# Mutating a nanobody against a YtkA-like domain protein

The target is a YtkA-like domain-containing protein from a Nitrospirota bacterium.

Target sequence: MVRGSELKWLFALVPLFLVLSCAEGGDVMPDCFPDKGSCIKQMGEGRVIFEISPRPVRTMEDLMFTMKLEGMGSDPERILLDLSMPGMEMGENRIILERKNGGFYEGKGIIVRCPSGRRLWRATFWVPGAGETEFLFEVDREK

Starting nanobody, numbered sequentially rather than by an antibody scheme: QVQLVESGGGLVQPGRSLRLSCAASGYTGRIIEMAWYRQAPGKQRELVASIVGEDITYYADSVKGRFTISRDNGKNTVYLQMNSLKPEDTAVYYCNVQSGKYWGQGTQVTVSS

This is the structural model for those sequences.
Amino acid sequence: MVRGSELKWLFALVPLFLVLSCAEGGDVMPDCFPDKGSCIKQMGEGRVIFEISPRPVRTMEDLMFTMKLEGMGSDPERILLDLSMPGMEMGENRIILERKNGGFYEGKGIIVRCPSGRRLWRATFWVPGAGETEFLFEVDREK
Amino acid sequence: QVQLVESGGGLVQPGRSLRLSCAASGYTGRIIEMAWYRQAPGKQRELVASIVGEDITYYADSVKGRFTISRDNGKNTVYLQMNSLKPEDTAVYYCNVQSGKYWGQGTQVTVSS
């Protein structure tokens, strides 16, 4: 039999935790290192391969974002990329990746400099017919 | 909490058209991906069409050229225009958002003489 004291504690923590989830400084870690190579994740039965060029990747510079879909059941003409910073409310920063030869998708964009000095970014890809995936990476300042 | 309400289903003859609507409420901000799935009796639920952003679409091969997915700008409402309906399109149609996280209750579409 479970006593209510642990339930009361858990209930109190849940509301406070939801409020605190708006705060920065959590344990969000990069899982993608664009300066060192491609970033790869499984998606359904296939995989996606994400790159940013030119390297080194810098803020405030013109960048090419590419994705290759391998072994996917979906072959859309366009993929949507959203660039955001974890824990910050930002305006829309969306890039359309257009289909190219060889199953590659690419689109141009800029990663803006955060005045606060934060460098952690999230690239979220929506692949029509296959779902979504994201990569977390850091970007150094220009120059 | 997020709720999805489908409408527009019904009984129609083969070759006719129906338009389904799904309104999402309780979600803050714009939903990026919205989709229609369907499930016929005794079959697995299958993706019919999806829309990402304003106009990036996907269609299952069985419906390409006959069905059109669209959404209302600035609203979290998705539509499915179903033309040239066939008996094989008979199913419960479900609205979905967030790649399967939120589901509607479904609306029945029956294509029969």

All structures and binding effects here are model predictions, and experiments might show something different.

## Step 1: D55R

Binder D55, in CDR2, forms a salt bridge and a backbone hydrogen bond with target R78. With D55R, predicted affinity falls sharply. The model finds no reliable binding arrangement, probably because an attractive charge pair becomes two repelling arginines. D55 stays.

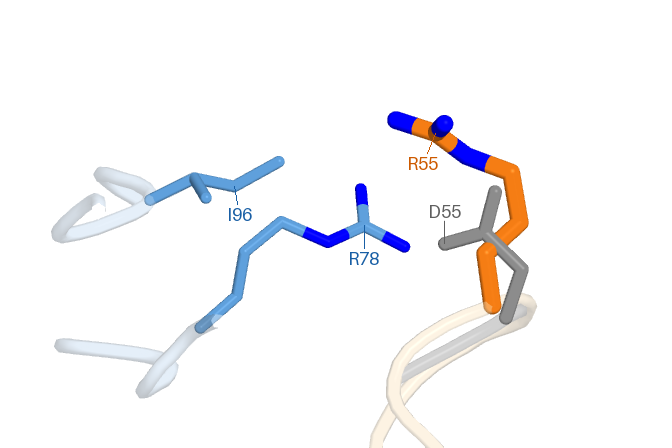
D55R overlaid on the earlier pose, with the old side chain gray, the new one orange, and target R78 and I96 blue. The close-ups each come from a single predicted structure, whose polar contacts are dashed; the description keeps to bonds found in a majority of the models.

## Step 2: I56L and Y59T

In CDR2, I56 rests against target R78 and P128, while Y59 makes no consistent contact. With I56L and Y59T, the starting design is predicted to be outperformed, so both carry forward. L56 lies along target R78, I79 and L80, and T59 has no steady partner. Leucine may fit this strand better, although the paired change leaves the credit uncertain.

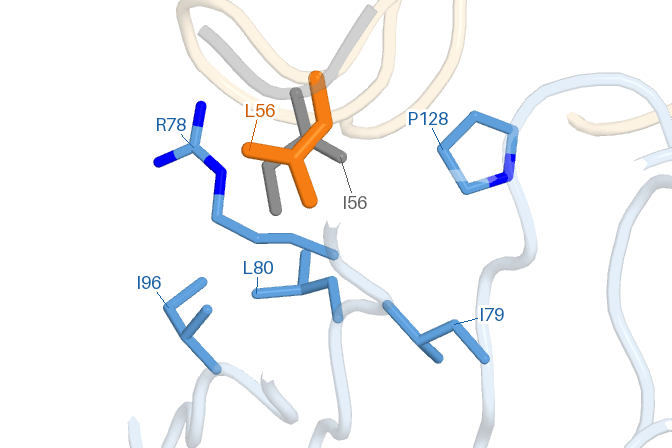
I56L beside target R78, I79, L80 and P128.

## Step 3: Y58G

Y58G removes a CDR2 ring that lies against target P128 and G129. It leaves predicted binding about unchanged and is not kept.

Glycine only grazes those residues and target S74. However, binder L47 reaches target A130, and binder T59 and D61 gain backbone hydrogen bonds with target S74 and G73, respectively. These gains may offset losing both the ring and binder L56's contact with target I79.

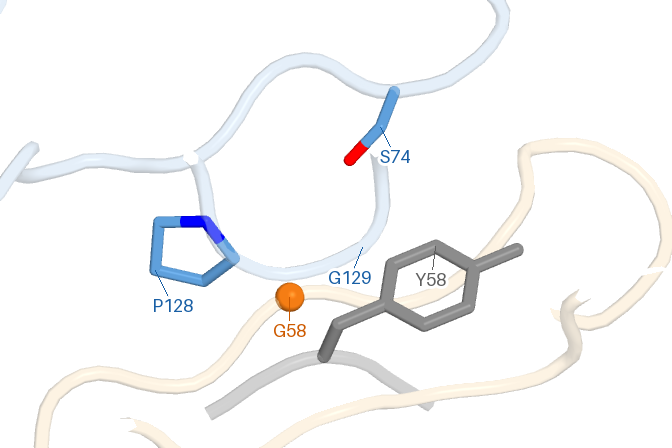
Y58G beside target S74, P128 and G129.

## Step 4: I32V

I32V trims a methyl group from a CDR1 residue touching target R94 and W126. Computed affinity rises, and the mutation is kept. V32 still meets the tryptophan but no longer the arginine. The smaller side chain may sit more comfortably in this design, though the contacts offer no clear explanation.

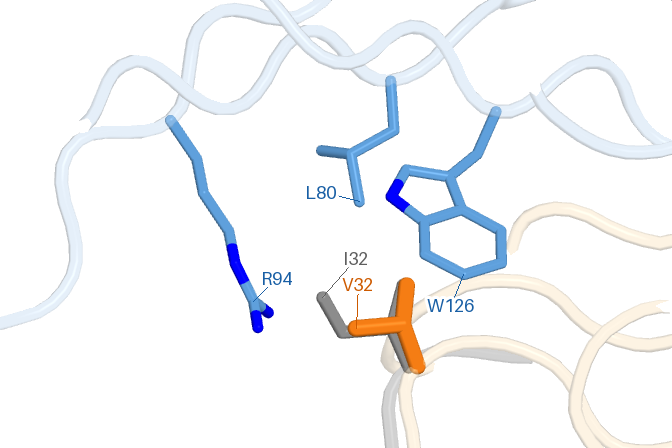
I32V near target L80, R94 and W126.

## Step 5: E33V and G53L

E33 in CDR1 leans on target W126, and G53 in CDR2 just brushes target L80. If E33V and G53L go ahead, the best design so far is expected to remain much the better binder, so neither is kept. V33 retains the tryptophan contact, and L53 meets target L80 and R94. These contacts do not explain so large a loss.

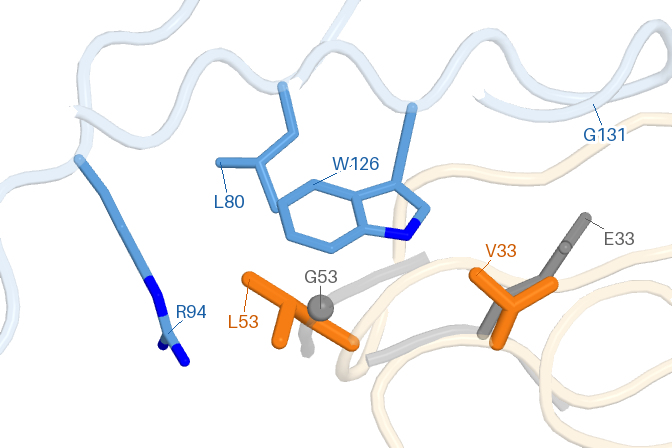
E33V and G53L with target L80, R94 and W126.

## Step 6: G53L and Y58G

G53L enlarges the glycine beside target L80, while Y58G removes the ring against target P128 and G129. The pair strengthens predicted binding and carries forward.

L53 now presses against target L80. The binder's L47, T59 and D61 contacts from step 3 return, while its L56 loses target I79 and I96. Glycine plausibly lets the backbones approach while leucine adds hydrophobic contact, but this step does not separate their effects.

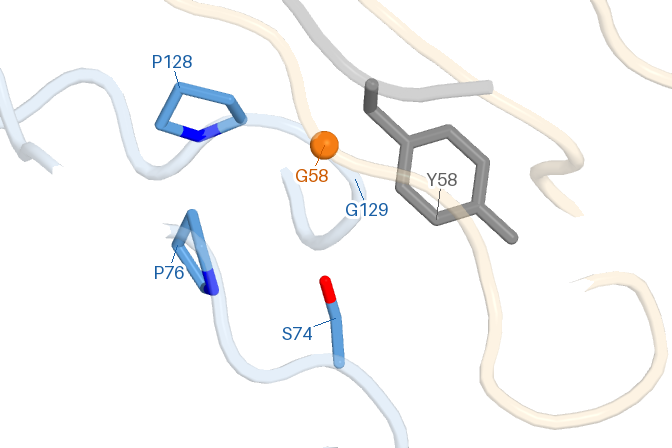
Y58G among target S74, P76, P128 and G129.

## Step 7: E33K and L56I

E33K reverses a charge beside target W126, and L56I restores isoleucine against target R78 and L80. Modelled affinity drops steeply, and both are discarded. No dependable complex emerges. Because the starting design accommodates I56, the lysine is the likelier cause.

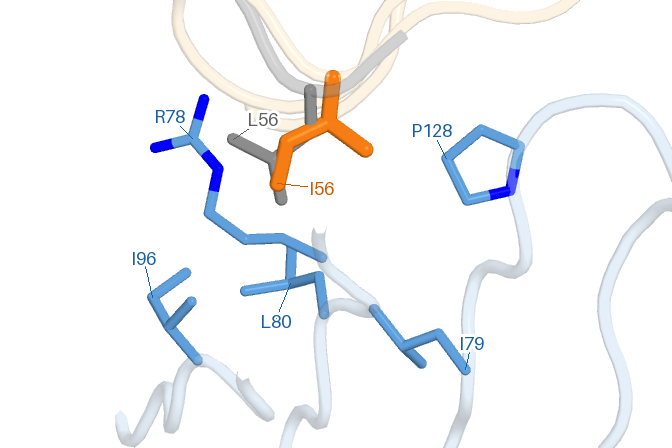
L56I beside target R78, I79 and L80.

## Step 8: S50R and G58N

In CDR2, S50 hydrogen-bonds to the backbone of target G129, and G58 skims target S74, P76, P128 and G129. Against S50R with G58N, the best design so far is predicted to bind far better, and it stays. The variant cannot be placed reliably, perhaps because both larger side chains crowd the target's loops.

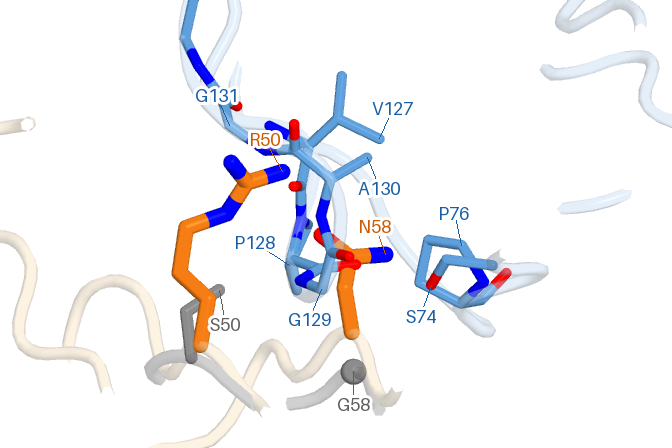
S50R and G58N overlaid on the earlier pose, near target S74, P76, P128 and G129.

## Step 9: S50Q and D55H

S50Q lengthens the residue bonded to target G129, and D55H replaces the acid paired with target R78. Together they greatly weaken predicted binding and are dropped. The binding geometry becomes uncertain. Histidine lacks aspartate's negative charge, and glutamine may overshoot serine's hydrogen bond, so either could be responsible.

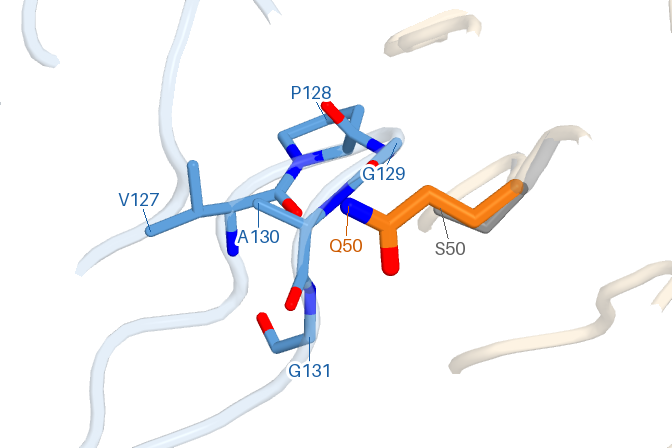
S50Q overlaid on the earlier pose, beside target P128, G129 and A130.

## Step 10: L53H and G58Q

Binder L53 contacts target L80, and binder G58 lies close to the target's loops. With L53H and G58Q, computed affinity falls a long way, so neither stays. The model offers no trustworthy placement. Polar histidine may suit the target's leucine poorly, and glutamine may lack room.

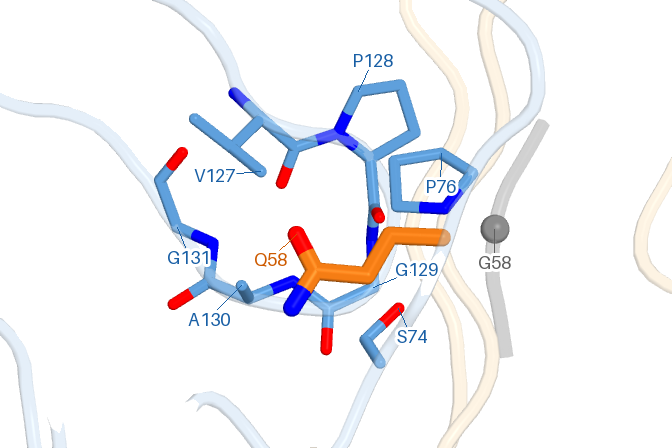
G58Q overlaid on the earlier pose, among target S74, P76, P128 and G129.

## Step 11: E33R and L56I

E33R puts arginine beside target W126, while L56I again alters the contact with target R78 and L80. The best design so far is expected to remain far stronger and is retained. As in step 7, there is no reliable complex. Positive charge at binder position 33 looks unfavorable, though both tests also include L56I.

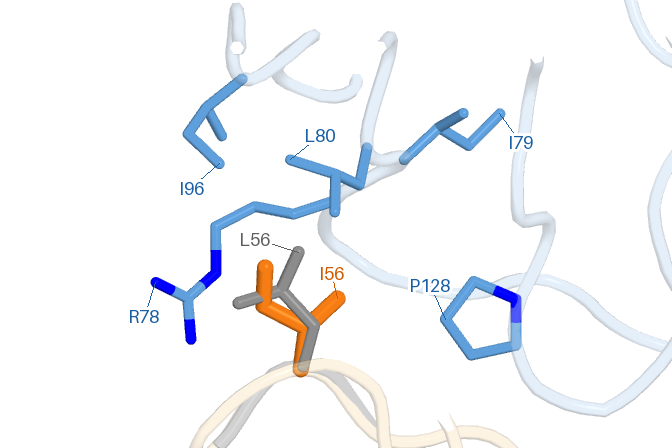
L56I near target R78, L80 and I96.

## Step 12: E33Y and G58Q

E33Y brings a ring to the position touching target W126, and G58Q adds a side chain where glycine skims the target's loops. The pair severely weakens modelled binding and is set aside. No convincing arrangement is found. G58Q is shared with step 10, which suggests crowding, but tyrosine's bulk could also contribute.

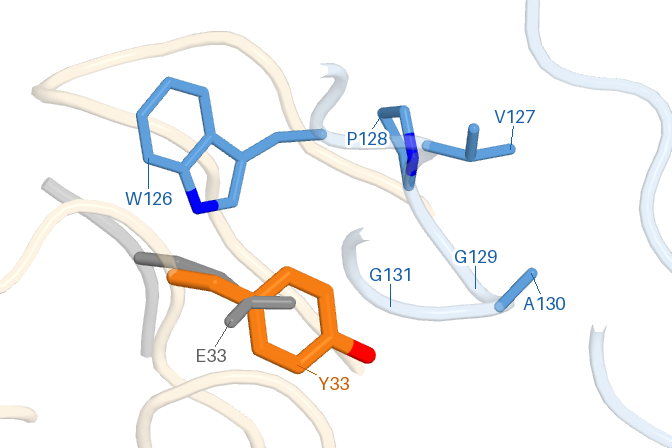
E33Y beside target W126 through G131.

## Step 13: V52L and G58V

V52, in CDR2, nestles among target L80, W126 and P128, while G58 lightly touches the target's loops. With V52L and G58V, predicted affinity plunges, and both are rejected. The model cannot settle on a placement. Both mutations add hydrophobic bulk, probably where there is little space for it.

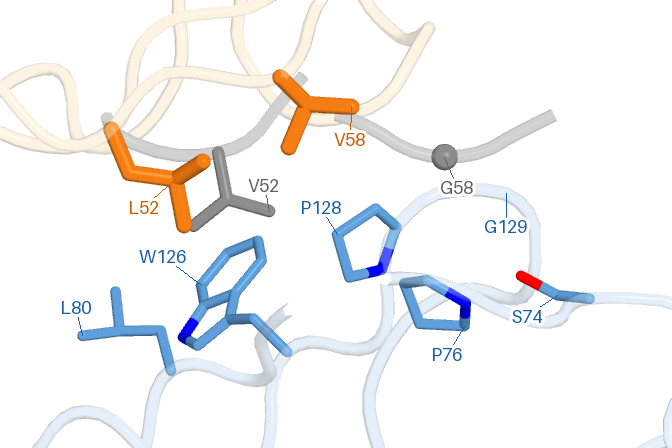
V52L and G58V with target S74, L80, W126 and P128.

## Step 14: L56P and T59A

Binder L56 lies against target R78 and L80, and binder T59 has a backbone hydrogen bond with target S74. If L56P and T59A go ahead, the best design so far keeps a wide predicted lead, so it stands. The variant has no dependable pose. Alanine can still make backbone bonds, so suspicion falls on proline, which restricts the backbone and lacks an amide hydrogen.

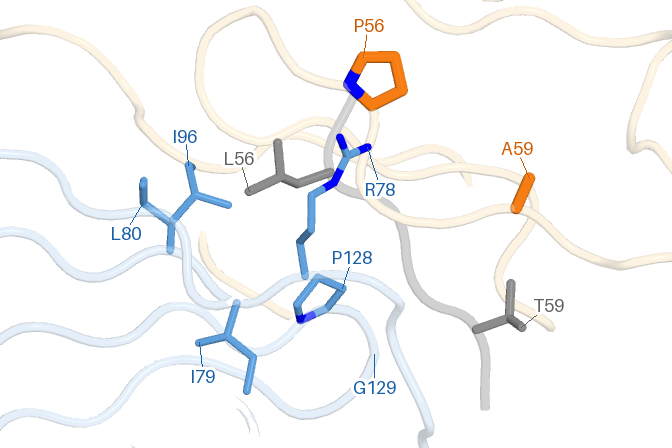
L56P and T59A with target R78, L80 and P128.

## Step 15: G58H

G58H changes only the glycine that grazes target S74, P76, P128 and G129. It weakens predicted binding, and glycine stays.

Histidine makes fuller contact with target S74, P128 and G129. Yet binder L47 loses target A130, and the backbone hydrogen bonds of binder T59 and D61 disappear. This mirrors step 3 and suggests that a side chain here props the two proteins apart.

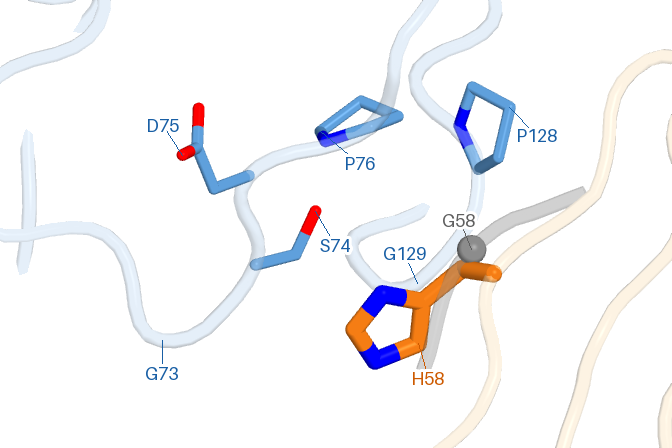
G58H among target G73, S74, P128 and G129.

## Step 16: V32I and E33V

Both CDR1 residues touch target W126. With V32I and E33V, predicted affinity rises, and both carry forward. I32 and V33 still meet the tryptophan, plausibly giving its ring a more hydrophobic partner.

Context seems to matter: valine is favored at position 32 in step 4, and V33 with L53 fares badly in step 5. This design differs from that variant only by I32 and G58, and either could account for the reversal.

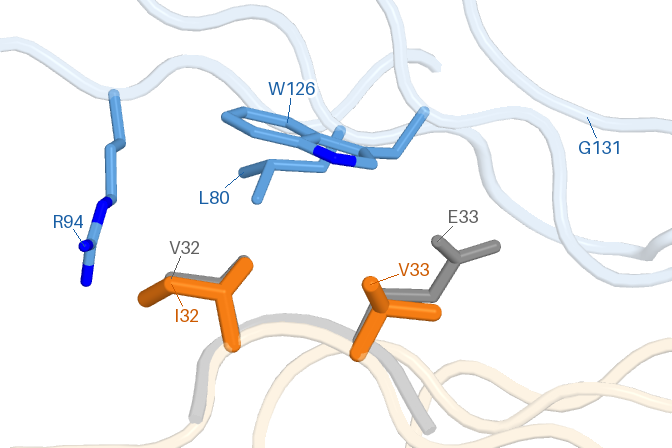
V32I and E33V near target L80, R94 and W126.

## Step 17: L56A and T57F

L56A shortens the leucine against target R78 and L80, while T57F enlarges a CDR2 residue that scarcely reaches target P76 and P128. The best design so far is predicted to remain much the better binder and is kept. No reliable complex is obtained. Lost leucine packing, a poorly accommodated ring, or both may be the cause.

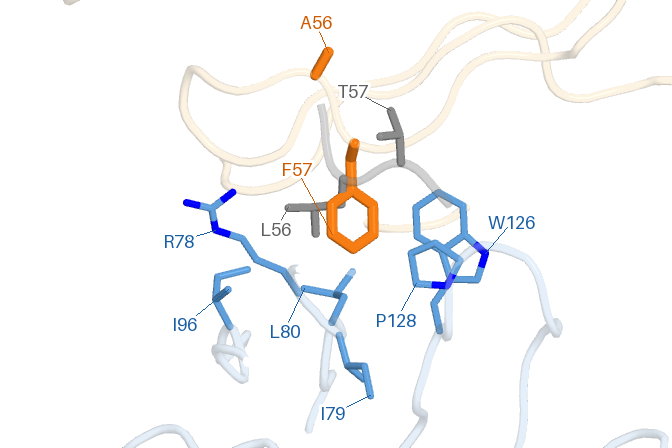
L56A and T57F with target R78, L80 and P128.

## Step 18: G58I and T59V

G58I replaces the glycine next to the target's loops, and T59V changes its neighbor, which has a backbone bond with target S74. The pair greatly weakens computed binding and is not adopted. The variant's placement is uncertain. Branched isoleucine probably obstructs the close approach, although valine's share is unknown.

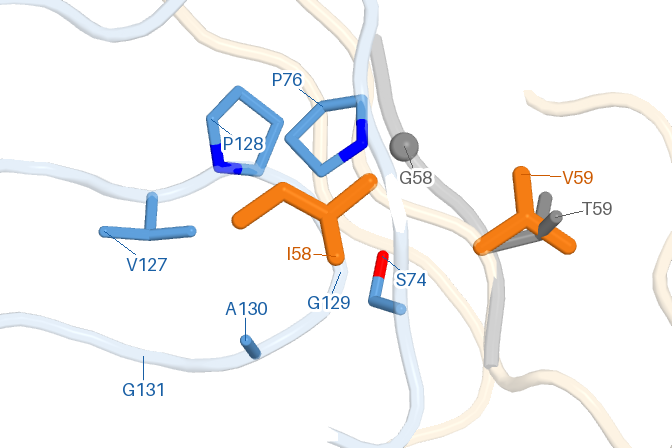
G58I and T59V overlaid on the earlier pose, near target S74, P76, P128 and G129.

## The resulting design

The best design overall comes from step 16. It carries E33V, G53L, I56L, Y58G and Y59T, with position 32 back at its original isoleucine. Its interface is modelled with confidence, and it is predicted to bind far better than the start.

Final sequence: QVQLVESGGGLVQPGRSLRLSCAASGYTGRIIVMAWYRQAPGKQRELVASIVLEDLTGTADSVKGRFTISRDNGKNTVYLQMNSLKPEDTAVYYCNVQSGKYWGQGTQVTVSS

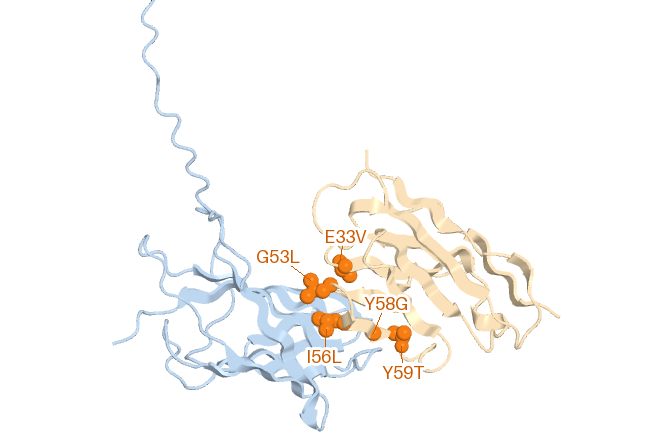
The final complex, with the target pale blue, the binder pale orange and side chains that differ from the start as orange spheres.

## What this target wants from a binder

The predictions favor an interface led by CDR2, with aliphatic side chains covering the target's hydrophobic patch. Binder I32 and V33 meet target W126, binder V52 sits among target L80, W126 and P128, and binder leucines 53 and 56 share target L80.

Around that patch, they favor aspartate at binder position 55 for target R78 and a small hydrogen-bonding serine at 50 for target G129. Glycine at 58 appears to let binder T59 and framework D61 bond to target S74 and G73, and framework L47 reach target A130.

The clearest changes to avoid are arginine at binder position 55 and, once L53 is present, a side chain at 58. Positive charge at 33, larger residues at 50, 52 or 57, histidine at 53, and proline or alanine at 56 also accompany large predicted losses, but each is tested only alongside another mutation.